# Reshaping a minibinder for a winged helix DNA-binding protein

The surface this binder covers is built from helices and mixes nonpolar side chains with polar and charged ones. It belongs to the target, a winged helix DNA-binding protein from Bacillota. The binder has 64 residues and three helices.

Target sequence: MDENRRLEGLEEADFLFRRMVRRFVKERDRVSVDGVTLPGLMILNLIIREGEQRLGDLADRLDFTSGAITALCDKLDAAGFAARRRKEDDRRTVLLDITPAGRRMMERNRNVGEACISLLFGDFTEEELALLGRGFRRITDRLDGFSAAIMELARQNAEAPVPVPGQKRPRAARSRYLGY

Starting binder: MSKENYSEIMKLETRARRALHNDGDIEKARELVKEIKDILERSGDINTDKGRAIQNFLWFMFFI

Computed backbone of the complex, before any changes:
């Protein structure tokens, strides 16, 4: 009974964690503020912060692919929030700047970041937040080396002899966690 | 905003990101973000367009 309850608890935690992560990524990617995705808002924010940007620099600065930057800039331009131009003395250089409409949109939405945190965590008590923080920290610590541990297990399995009929493998070498 | 203040803010942001994502040190990251906000307050930039964009950048870089 205690072993079965522990396995059920582990499976429930795993399912809830995976569902939460998938749901968060899906919801984050669906966020649209006046037709602009969060990465698009990051581009506009960088332009407000530092001025007109070269498209090549945006990819490096924000850790996006060049194709992703081009697609985002196309959408910002189409929405009227950013405008592109080619550098007069180097037509291969494309510059992106925010428009007055883009500045107004960013200003009226300046509280979005804080709102995202409140929507997820604002209703928890201080004690509940402390418990969540401890749990998240422990899981994050275990994620360090997680992929390496799985790959090492796979390497060990590939080197293990294929069981001969009638020969038993130690059950400690198998995880009941992933048994279908 | 002076070039010197902006350069210090950039260094503090890099350190805050490392503290949070590489070291898992939330308390250190909060201290570094507070230093950034203190610079913005002292320079009179906390409510300028640039100062707000710097504060937004902290949210976007940690959120995404």
């Amino acid at each position: 009974m205690d072993e079965n309850r522990r396995l059920e608890g582990l499976e429930e935690a795993d399912f809830l964690f995976r569902r939460m992560v998938r749901r968060f990524v899906k919801e984050r990617d669906r966020v649209s503020v006046d037709g602009v995705t969060l990465p698009g808002l990051m581009i506009l924010n960088l332009i407000i912060r530092e001025g007109e940007q070269r498209l090549g620099d945006l990819a490096d600065r924000l850790d996006f692919t060049s194709g992703a930057i081009t697609a985002l800039c196309d959408k910002l331009d189409a929405a009227g929030f950013a405008a592109r131009r080619r550098k007069e003395d180097d037509r291969r250089t494309v510059l992106l700047d925010i428009t007055p409409a883009g500045r107004r949109m960013m200003e009226r939405n300046r509280n979005v970041g804080e709102a995202c945190i409140s929507l997820l965590f604002g209703d928890f008590t201080e004690e509940e937040l402390a418990l969540l923080g401890r749990g998240f920290r422990r899981i994050t610590d275990r994620l360090d080396g997680f992929s390496a541990a799985i790959m090492e297990l796979a390497r060990q399995n590939a080197e293990a002899p294929v069981p001969v009929p009638g020969q038993k493998r130690p059950r400690a070498a198998r995880s009941r966690y992933l048994g279908y | 905003m002076s070039k010197e203040n902006y350069s210090e803010i950039m260094k503090l942001e890099t350190r805050a990101r490392r503290a949070l994502h590489n070291d898992g040190d939330i308390e250190k990251a909060r201290e570094l973000v507070k230093e950034i906000k203190d610079i913005l307050e002292r320079s009179g930039d906390i409510n300028t367009d640039k100062g707000r964009a710097i504060q937004n950048f902290l949210w976007f870089m940690f959120f995404i």

All structures and binding effects here are computed, and would need experiments to confirm them. Each variant is made from the running best and compared with it. Residues are the binder's unless marked as the target's.

## Trp59Ala

Does Trp59Ala, which removes a large ring from helix 3, weaken the interaction? The starting design has no reliable placement on the target, so the tryptophan's contacts are unknown.

Yes, the predicted interaction weakens. The variant cannot be placed reliably either, leaving the cause open.

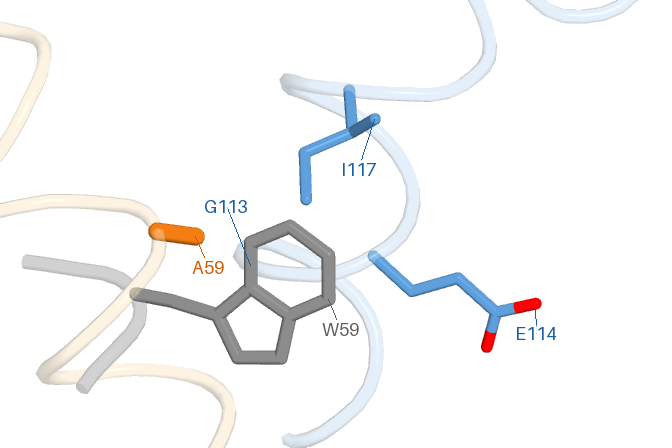
Trp59Ala is shown near target Gly113, Glu114 and Ile117, with the old side chain gray, the new one orange and target residues blue. The close-ups each come from a single predicted structure, whose polar contacts are dashed; the text counts only contacts that most of the models share.

## Ala53Tyr + Ile54Val + Phe60Tyr + Phe63Trp

How would binding shift with these four changes to helix 3, whose contacts are still undefined?

It is predicted to weaken. No dependable complex emerges to explain why, and the starting design remains the running best.

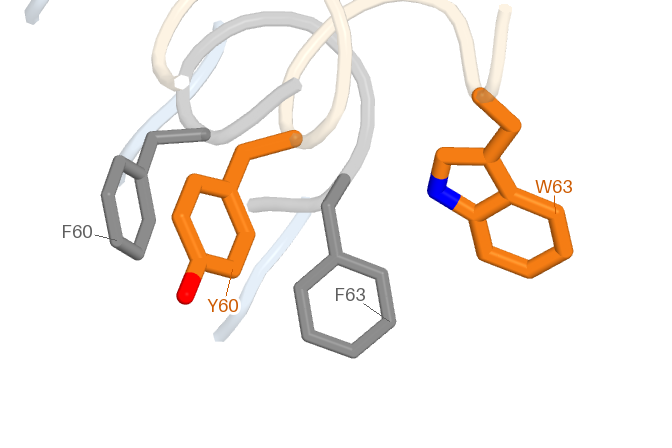
Phe63Trp and Phe60Tyr are shown with the old binder overlaid on the new pose and no target residue near enough to draw.

## Asn56Ser + Trp59Lys + Phe60Tyr + Ile64Trp

Is it deleterious to change these three helix 3 residues and the terminal Ile64, none of which has a known partner?

Yes, the prediction is unfavorable. Placement stays uncertain, no single change can be blamed, and none is kept.

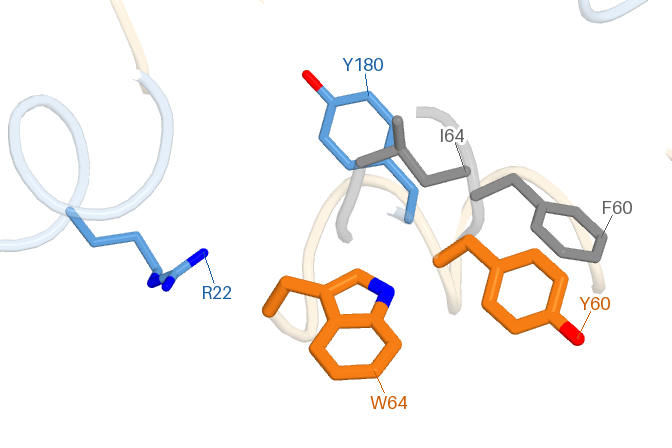
Ile64Trp and Phe60Tyr appear with target Arg22 and Tyr180, the old binder overlaid on the new pose.

## Phe57Thr

Does Phe57Thr, replacing a helix 3 ring of unknown contacts with a small polar side chain, weaken the interaction?

No, the modelled interaction tightens, and this variant becomes the running best. The binder now has a defined position, with Thr57 hydrogen bonding to target Asn45 and Arg49. These polar partners probably suit a hydroxyl better than a phenyl ring.

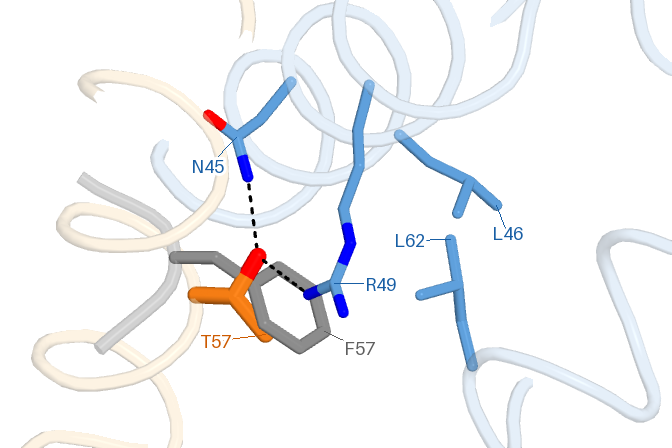
Phe57Thr is shown among target Asn45, Leu46, Arg49 and Leu62.

## Arg30Leu + Arg52Tyr

How would binding respond to replacing Arg30, which has no lasting target contact from helix 2, and Arg52, which forms a salt bridge from helix 3 to target Glu107?

It is predicted to strengthen greatly, and both changes carry forward. Leu30 still has no steady partner, while Tyr52 lies against target Arg110. Exchanging a positive charge for a ring beside that arginine plausibly helps, though Leu30 may also contribute.

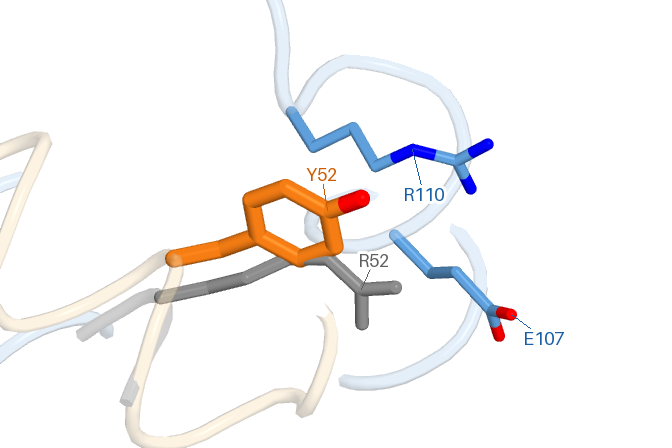
Arg52Tyr is shown beside target Glu107 and Arg110.

## Ala53Gly + Phe63Ile

Are these helix 3 changes deleterious? Ala53 rests against target Ile48 and Arg49 and has a backbone hydrogen bond to target Asn45. Phe63 touches target Phe24, Arg28, Leu38 and Cys116.

Yes, computed binding suffers, and the pair is dropped. Gly53 keeps only the backbone bond. Ile63 loses target Phe24 and Cys116, though it gains a backbone bond to target Arg28. The binder shifts, and Lys50 and Ile54 leave target Arg49. Reduced packing at either changed position could be responsible.

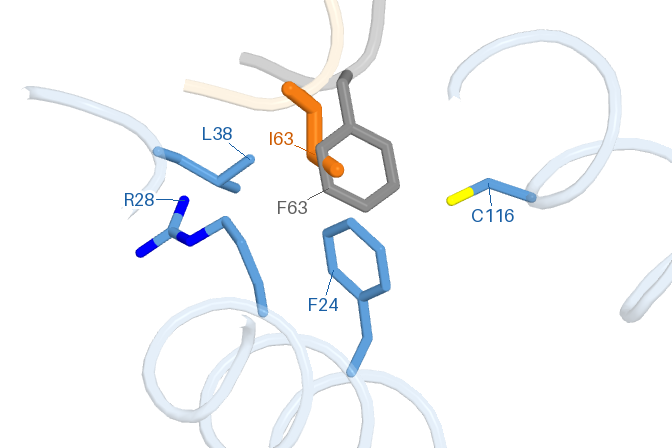
Phe63Ile is shown with target Phe24, Arg28, Leu38 and Cys116.

## Thr57Asp

Does Thr57Asp weaken the interaction, given that the threonine hydrogen bonds to target Asn45 and Arg49?

No, a tighter interaction is predicted, and Asp57 joins the running best. It keeps the bond to target Asn45, packs against that residue and forms a salt bridge with target Arg49. The likely advantage is that a carboxylate both accepts hydrogen bonds and complements the arginine's charge.

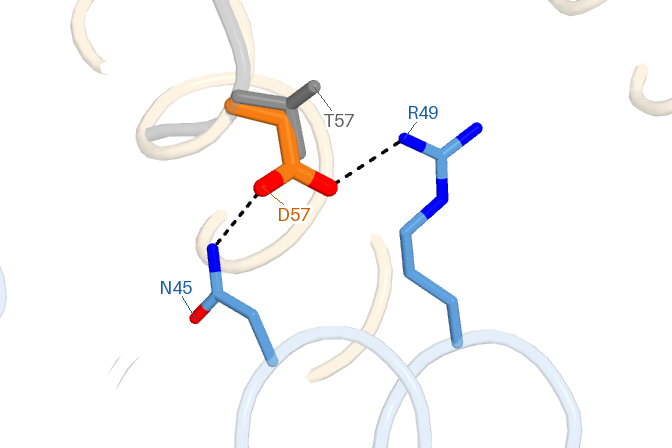
Thr57Asp is shown with target Asn45 and Arg49.

## Ile9Tyr + Ile26Tyr + Ala53Tyr + Phe60Leu

How would binding shift with three new tyrosines and a leucine? Ile9 in helix 1 grazes target Arg49, and Ile26 in helix 2 grazes target Arg137. Ala53 sits against target Asn45, Ile48 and Arg49, and Phe60 against target Leu41 and Met42.

It is expected to weaken sharply, so the running best stands. Tyr9 hydrogen bonds to target Arg49, Tyr26 reaches target Thr140, and Tyr53 keeps the alanine's partners. However, Leu60 loses target Leu41, the binder moves, and Tyr6 and Glu13 lose their bonds to target Arg49. Added bulk may displace the binder, but the four effects cannot be separated.

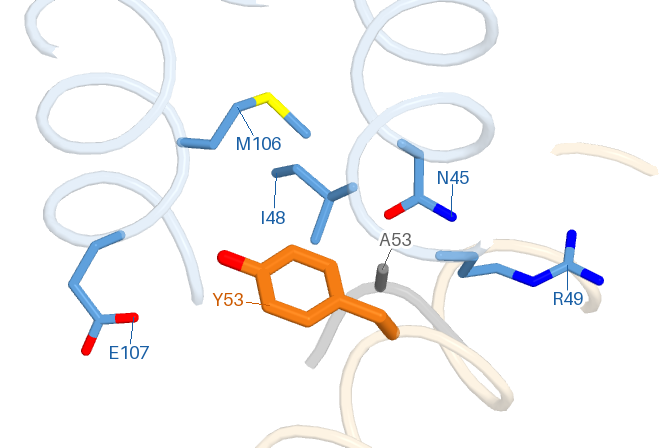
Ala53Tyr is shown among target Asn45, Ile48, Arg49, Met106 and Glu107.

## Glu27Lys + Asp49Glu + Tyr52Glu + Asn56Phe

Is this combination deleterious? Glu27 in helix 2 pairs with target Arg137. In helix 3, Asp49 pairs with target Arg103 and touches target Ile48, while Tyr52 and Asn56 hydrogen bond to target Arg110 and Asn45, respectively.

No, it is about neutral in the prediction and is not adopted. Lys27 loses the salt bridge, Glu49 keeps its own, and Glu52 forms one with target Arg110. Phe56 trades the hydrogen bond for packing against target Leu41 and Asn45. Gains and losses may cancel.

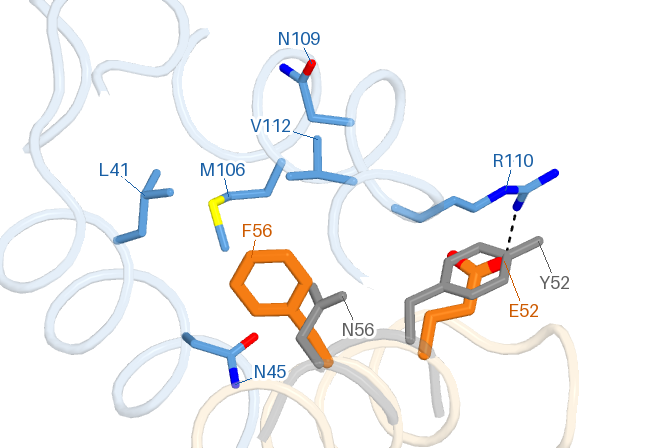
Asn56Phe and Tyr52Glu appear with target Leu41, Asn45, Arg110 and nearby residues.

## Tyr52Arg + Asn56Phe

Does this pair weaken the interaction, where Tyr52 hydrogen bonds to target Arg110 and Asn56 to target Asn45?

Yes, the modelled interaction is far weaker, and neither change is kept. Arg52 regains the salt bridge with target Glu107 but brings its positive charge close to target Arg110. Phe56 touches target Leu41 and Asn45, as in the preceding neutral variant, so charge repulsion is the likelier cause.

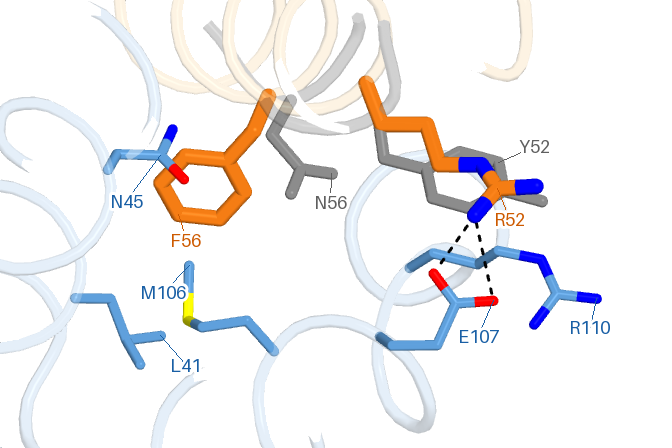
Asn56Phe and Tyr52Arg appear with target Leu41, Asn45, Met106, Glu107 and Arg110.

## Ile64Phe

How would binding shift if the terminal Ile64, which only brushes target Met42, became phenylalanine?

Predicted binding hardly moves, and the running best keeps Ile64. The ring reaches target Arg28, Leu38 and Met42, and Trp59 gains contact with target Leu38. Why the extra packing brings no clear benefit is not evident.

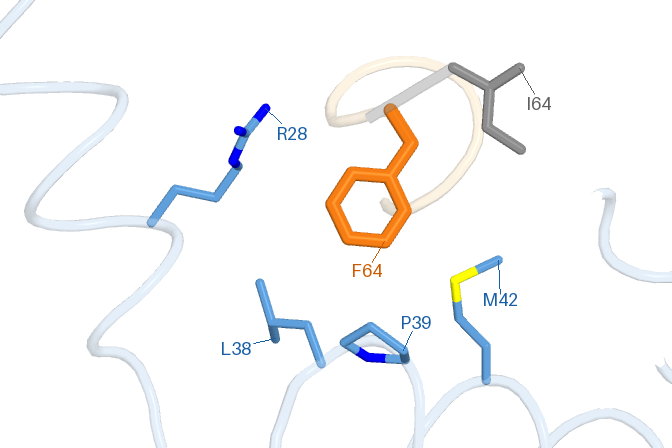
Ile64Phe is shown with target Arg28, Leu38, Pro39 and Met42.

## Phe63Val

Is Phe63Val, removing a ring that lies against target Arg28 and Leu38, deleterious?

Yes, it is computed to be, and Phe63 stays. Valine reaches only target Arg28. Farther away, Asp49 loses its salt bridge to target Arg103 and Tyr52 its hydrogen bond to target Arg110, so the cost may be partly indirect.

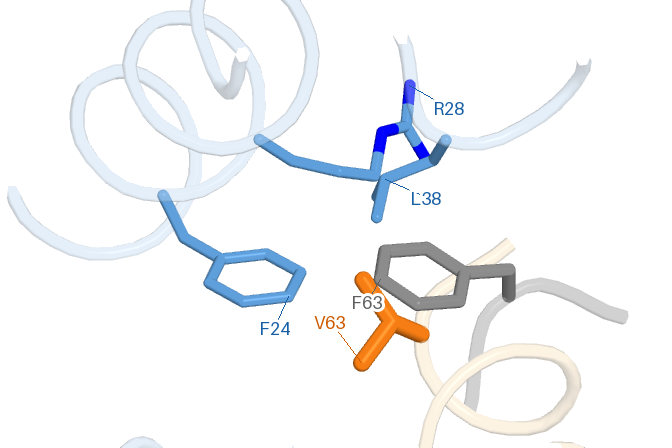
Phe63Val is shown with target Phe24, Arg28 and Leu38.

## Tyr52Phe

Does Tyr52Phe, deleting the hydroxyl from a residue that packs against and hydrogen bonds to target Arg110, weaken the interaction?

Yes, a weaker interaction is predicted, and Tyr52 is retained. The ring still touches target Arg110 but makes no hydrogen bond, and Tyr6 loses its packing against target Arg49 and Glu50. A polar tip seems to suit this charged neighborhood.

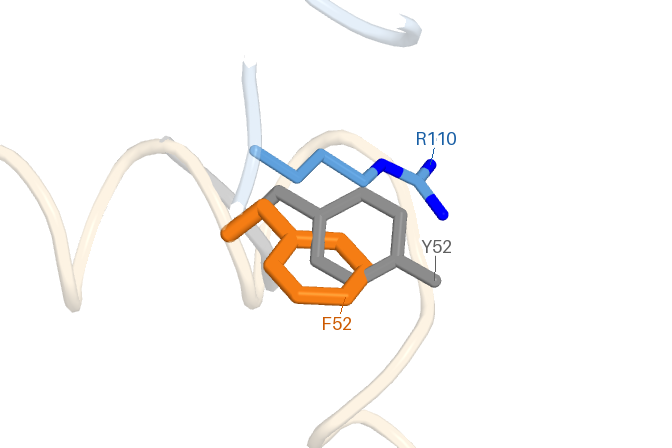
Tyr52Phe is shown beside target Arg110.

## Met10Leu + Asp49Glu + Gln55Arg + Ile64Phe

How would binding respond to these four changes? Met10 in helix 1 skims target Arg49 and Glu50, and Asp49 contacts target Ile48 and Arg103. Gln55 in helix 3 has no consistent partner, and Ile64 brushes target Met42.

It is expected to strengthen, and all four enter the running best. Leu10 and Glu49 keep the old contacts, Arg55 forms a salt bridge with target Glu114, and Phe64 covers target Leu38, Pro39 and Met42. The new charge pair is a plausible contributor, since Ile64Phe alone is neutral, but it is not tested separately. Tyr52 loses its hydrogen bond here, so that bond appears dispensable.

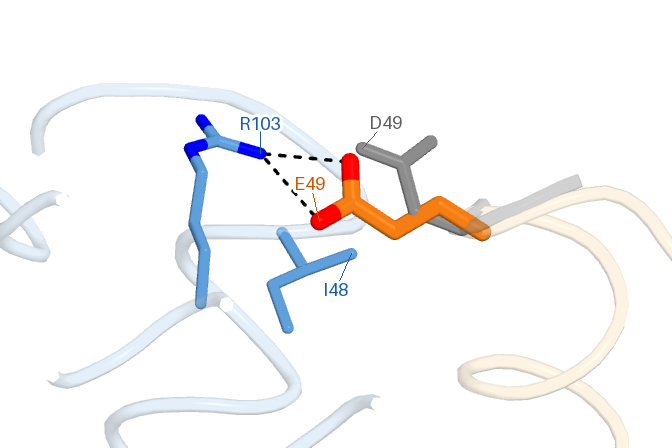
Asp49Glu is shown with target Ile48 and Arg103.

## Phe62Met + Phe63Thr

Is removing two helix 3 rings deleterious? Phe62 lightly touches target Phe24, while Phe63 lies against target Phe24, Arg28 and Leu38.

No, the computed effect is roughly neutral, and the running best stands. Met62 has no stable contact, and Thr63 touches only target Arg28. Asn56 switches its hydrogen bonding from target Asn45 to the backbone of target Arg110 and Gly113, which may offset the lost packing.

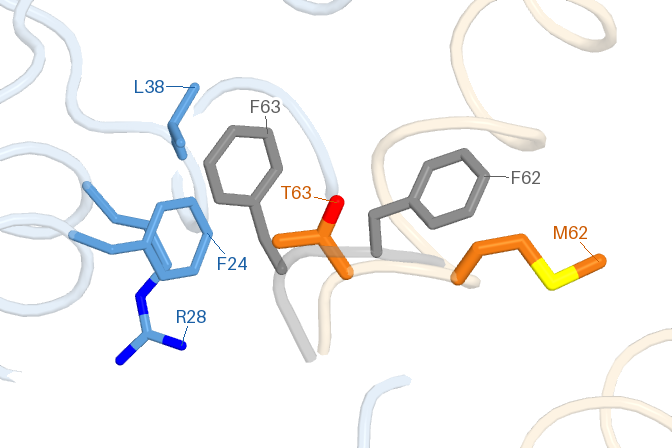
Phe63Thr and Phe62Met appear with target Phe24, Arg28 and Leu38.

## Phe64Met

Does Phe64Met, replacing the ring over target Leu38, Pro39 and Met42, weaken the interaction?

No, the predicted interaction is essentially unaffected, and Phe64 stays. Methionine covers the same three residues, apparently serving as an equivalent nonpolar side chain.

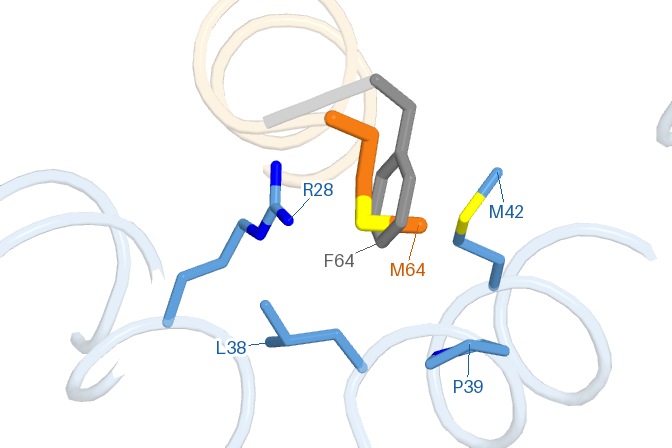
Phe64Met is shown with target Arg28, Leu38, Pro39 and Met42.

## Phe64Lys

Is Phe64Lys, putting a charge where the ring meets target Leu38, Pro39 and Met42, deleterious?

No, it is modelled as about neutral and is not carried forward. Lysine touches target Met42 and hydrogen bonds to the backbone of target Asp63, while Phe60 loses target Leu41. The chain end seems tolerant, perhaps because it can rearrange easily.

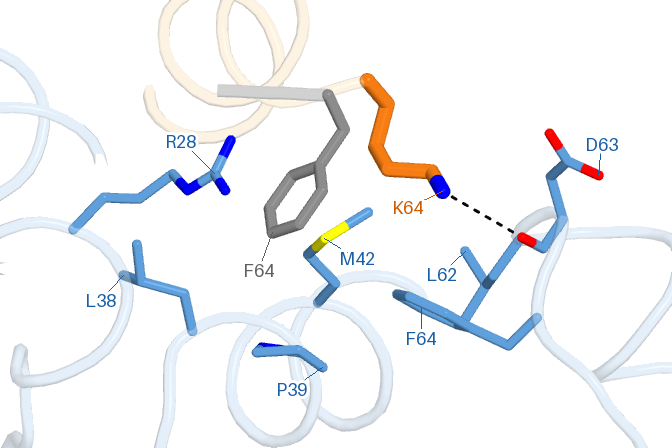
Phe64Lys is shown with target Leu38, Pro39, Met42, Asp63 and nearby residues.

## Ala53Phe

How would binding shift with Ala53Phe, where the alanine nestles against target Ile48 and Arg49 and has a backbone bond to target Asn45?

It is predicted to weaken, so Ala53 remains. The ring keeps those contacts and adds packing against target Asn45, Met106 and Glu107. However, Tyr6 loses contacts with target Arg49 and Glu50, and Glu49 approaches the like charge of target Glu107. The bulk probably disturbs the surrounding fit.

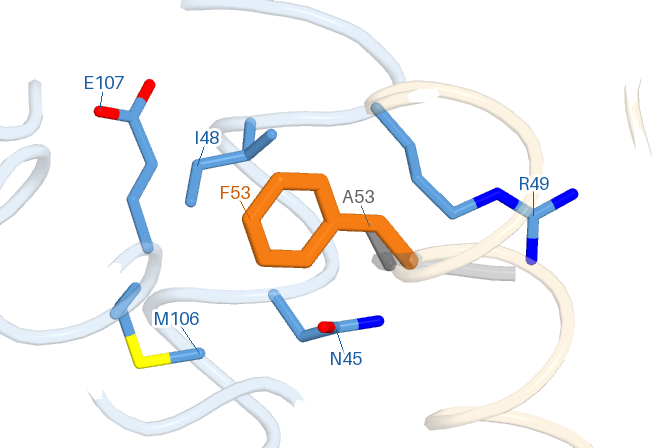
Ala53Phe is shown among target Asn45, Ile48, Arg49, Met106 and Glu107.

## The resulting design

The overall best carries Met10Leu + Arg30Leu + Asp49Glu + Arg52Tyr + Gln55Arg + Phe57Asp + Ile64Phe. Its interface is modelled with confidence, and its predicted binding is far better than the starting design's.

Final sequence: MSKENYSEILKLETRARRALHNDGDIEKALELVKEIKDILERSGDINTEKGYAIRNDLWFMFFF

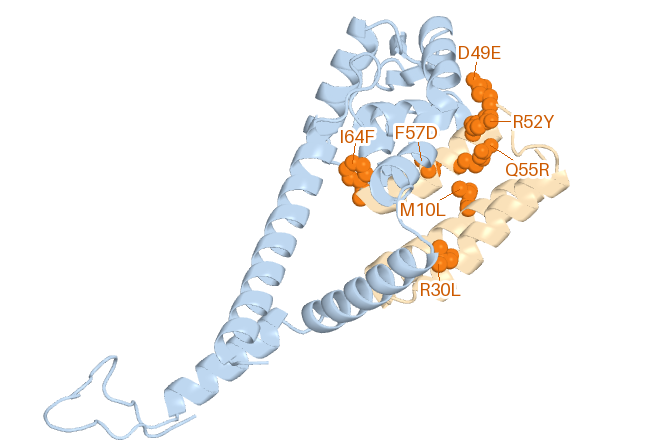
The whole final complex shows the target in pale blue, the binder in pale orange and side chains that differ from the start as orange spheres.

## What does this target want from a binder?

The predictions favor an interface carried by helix 3 and centered on target Asn45 and Arg49. Position 57 does best with aspartate, which engages both. Position 53 favors alanine, apparently enough to pack without crowding. Asn56 adds a hydrogen bond to target Asn45, while Tyr6 and Glu13 reach target Arg49 from helix 1. Beside target Arg110, position 52 favors tyrosine, with glutamate tolerated in one combination.

Around this center, the favored design pairs Glu27, Glu49 and Arg55 with target Arg137, Arg103 and Glu114, respectively, though none is tested alone. Trp59, Phe60 and Phe63 cover the nonpolar surface around target Leu38, Leu41 and Met42. Phenylalanine is the safest choice at 63, although threonine is tolerated alongside Phe62Met, and position 64 accepts varied side chains.

The predictions argue against phenylalanine at 57 or 52, arginine at 52, bulky rings at 53, valine at 63 and, less certainly, alanine at 59. They also disfavor extra contacts gained at the expense of those around target Arg49.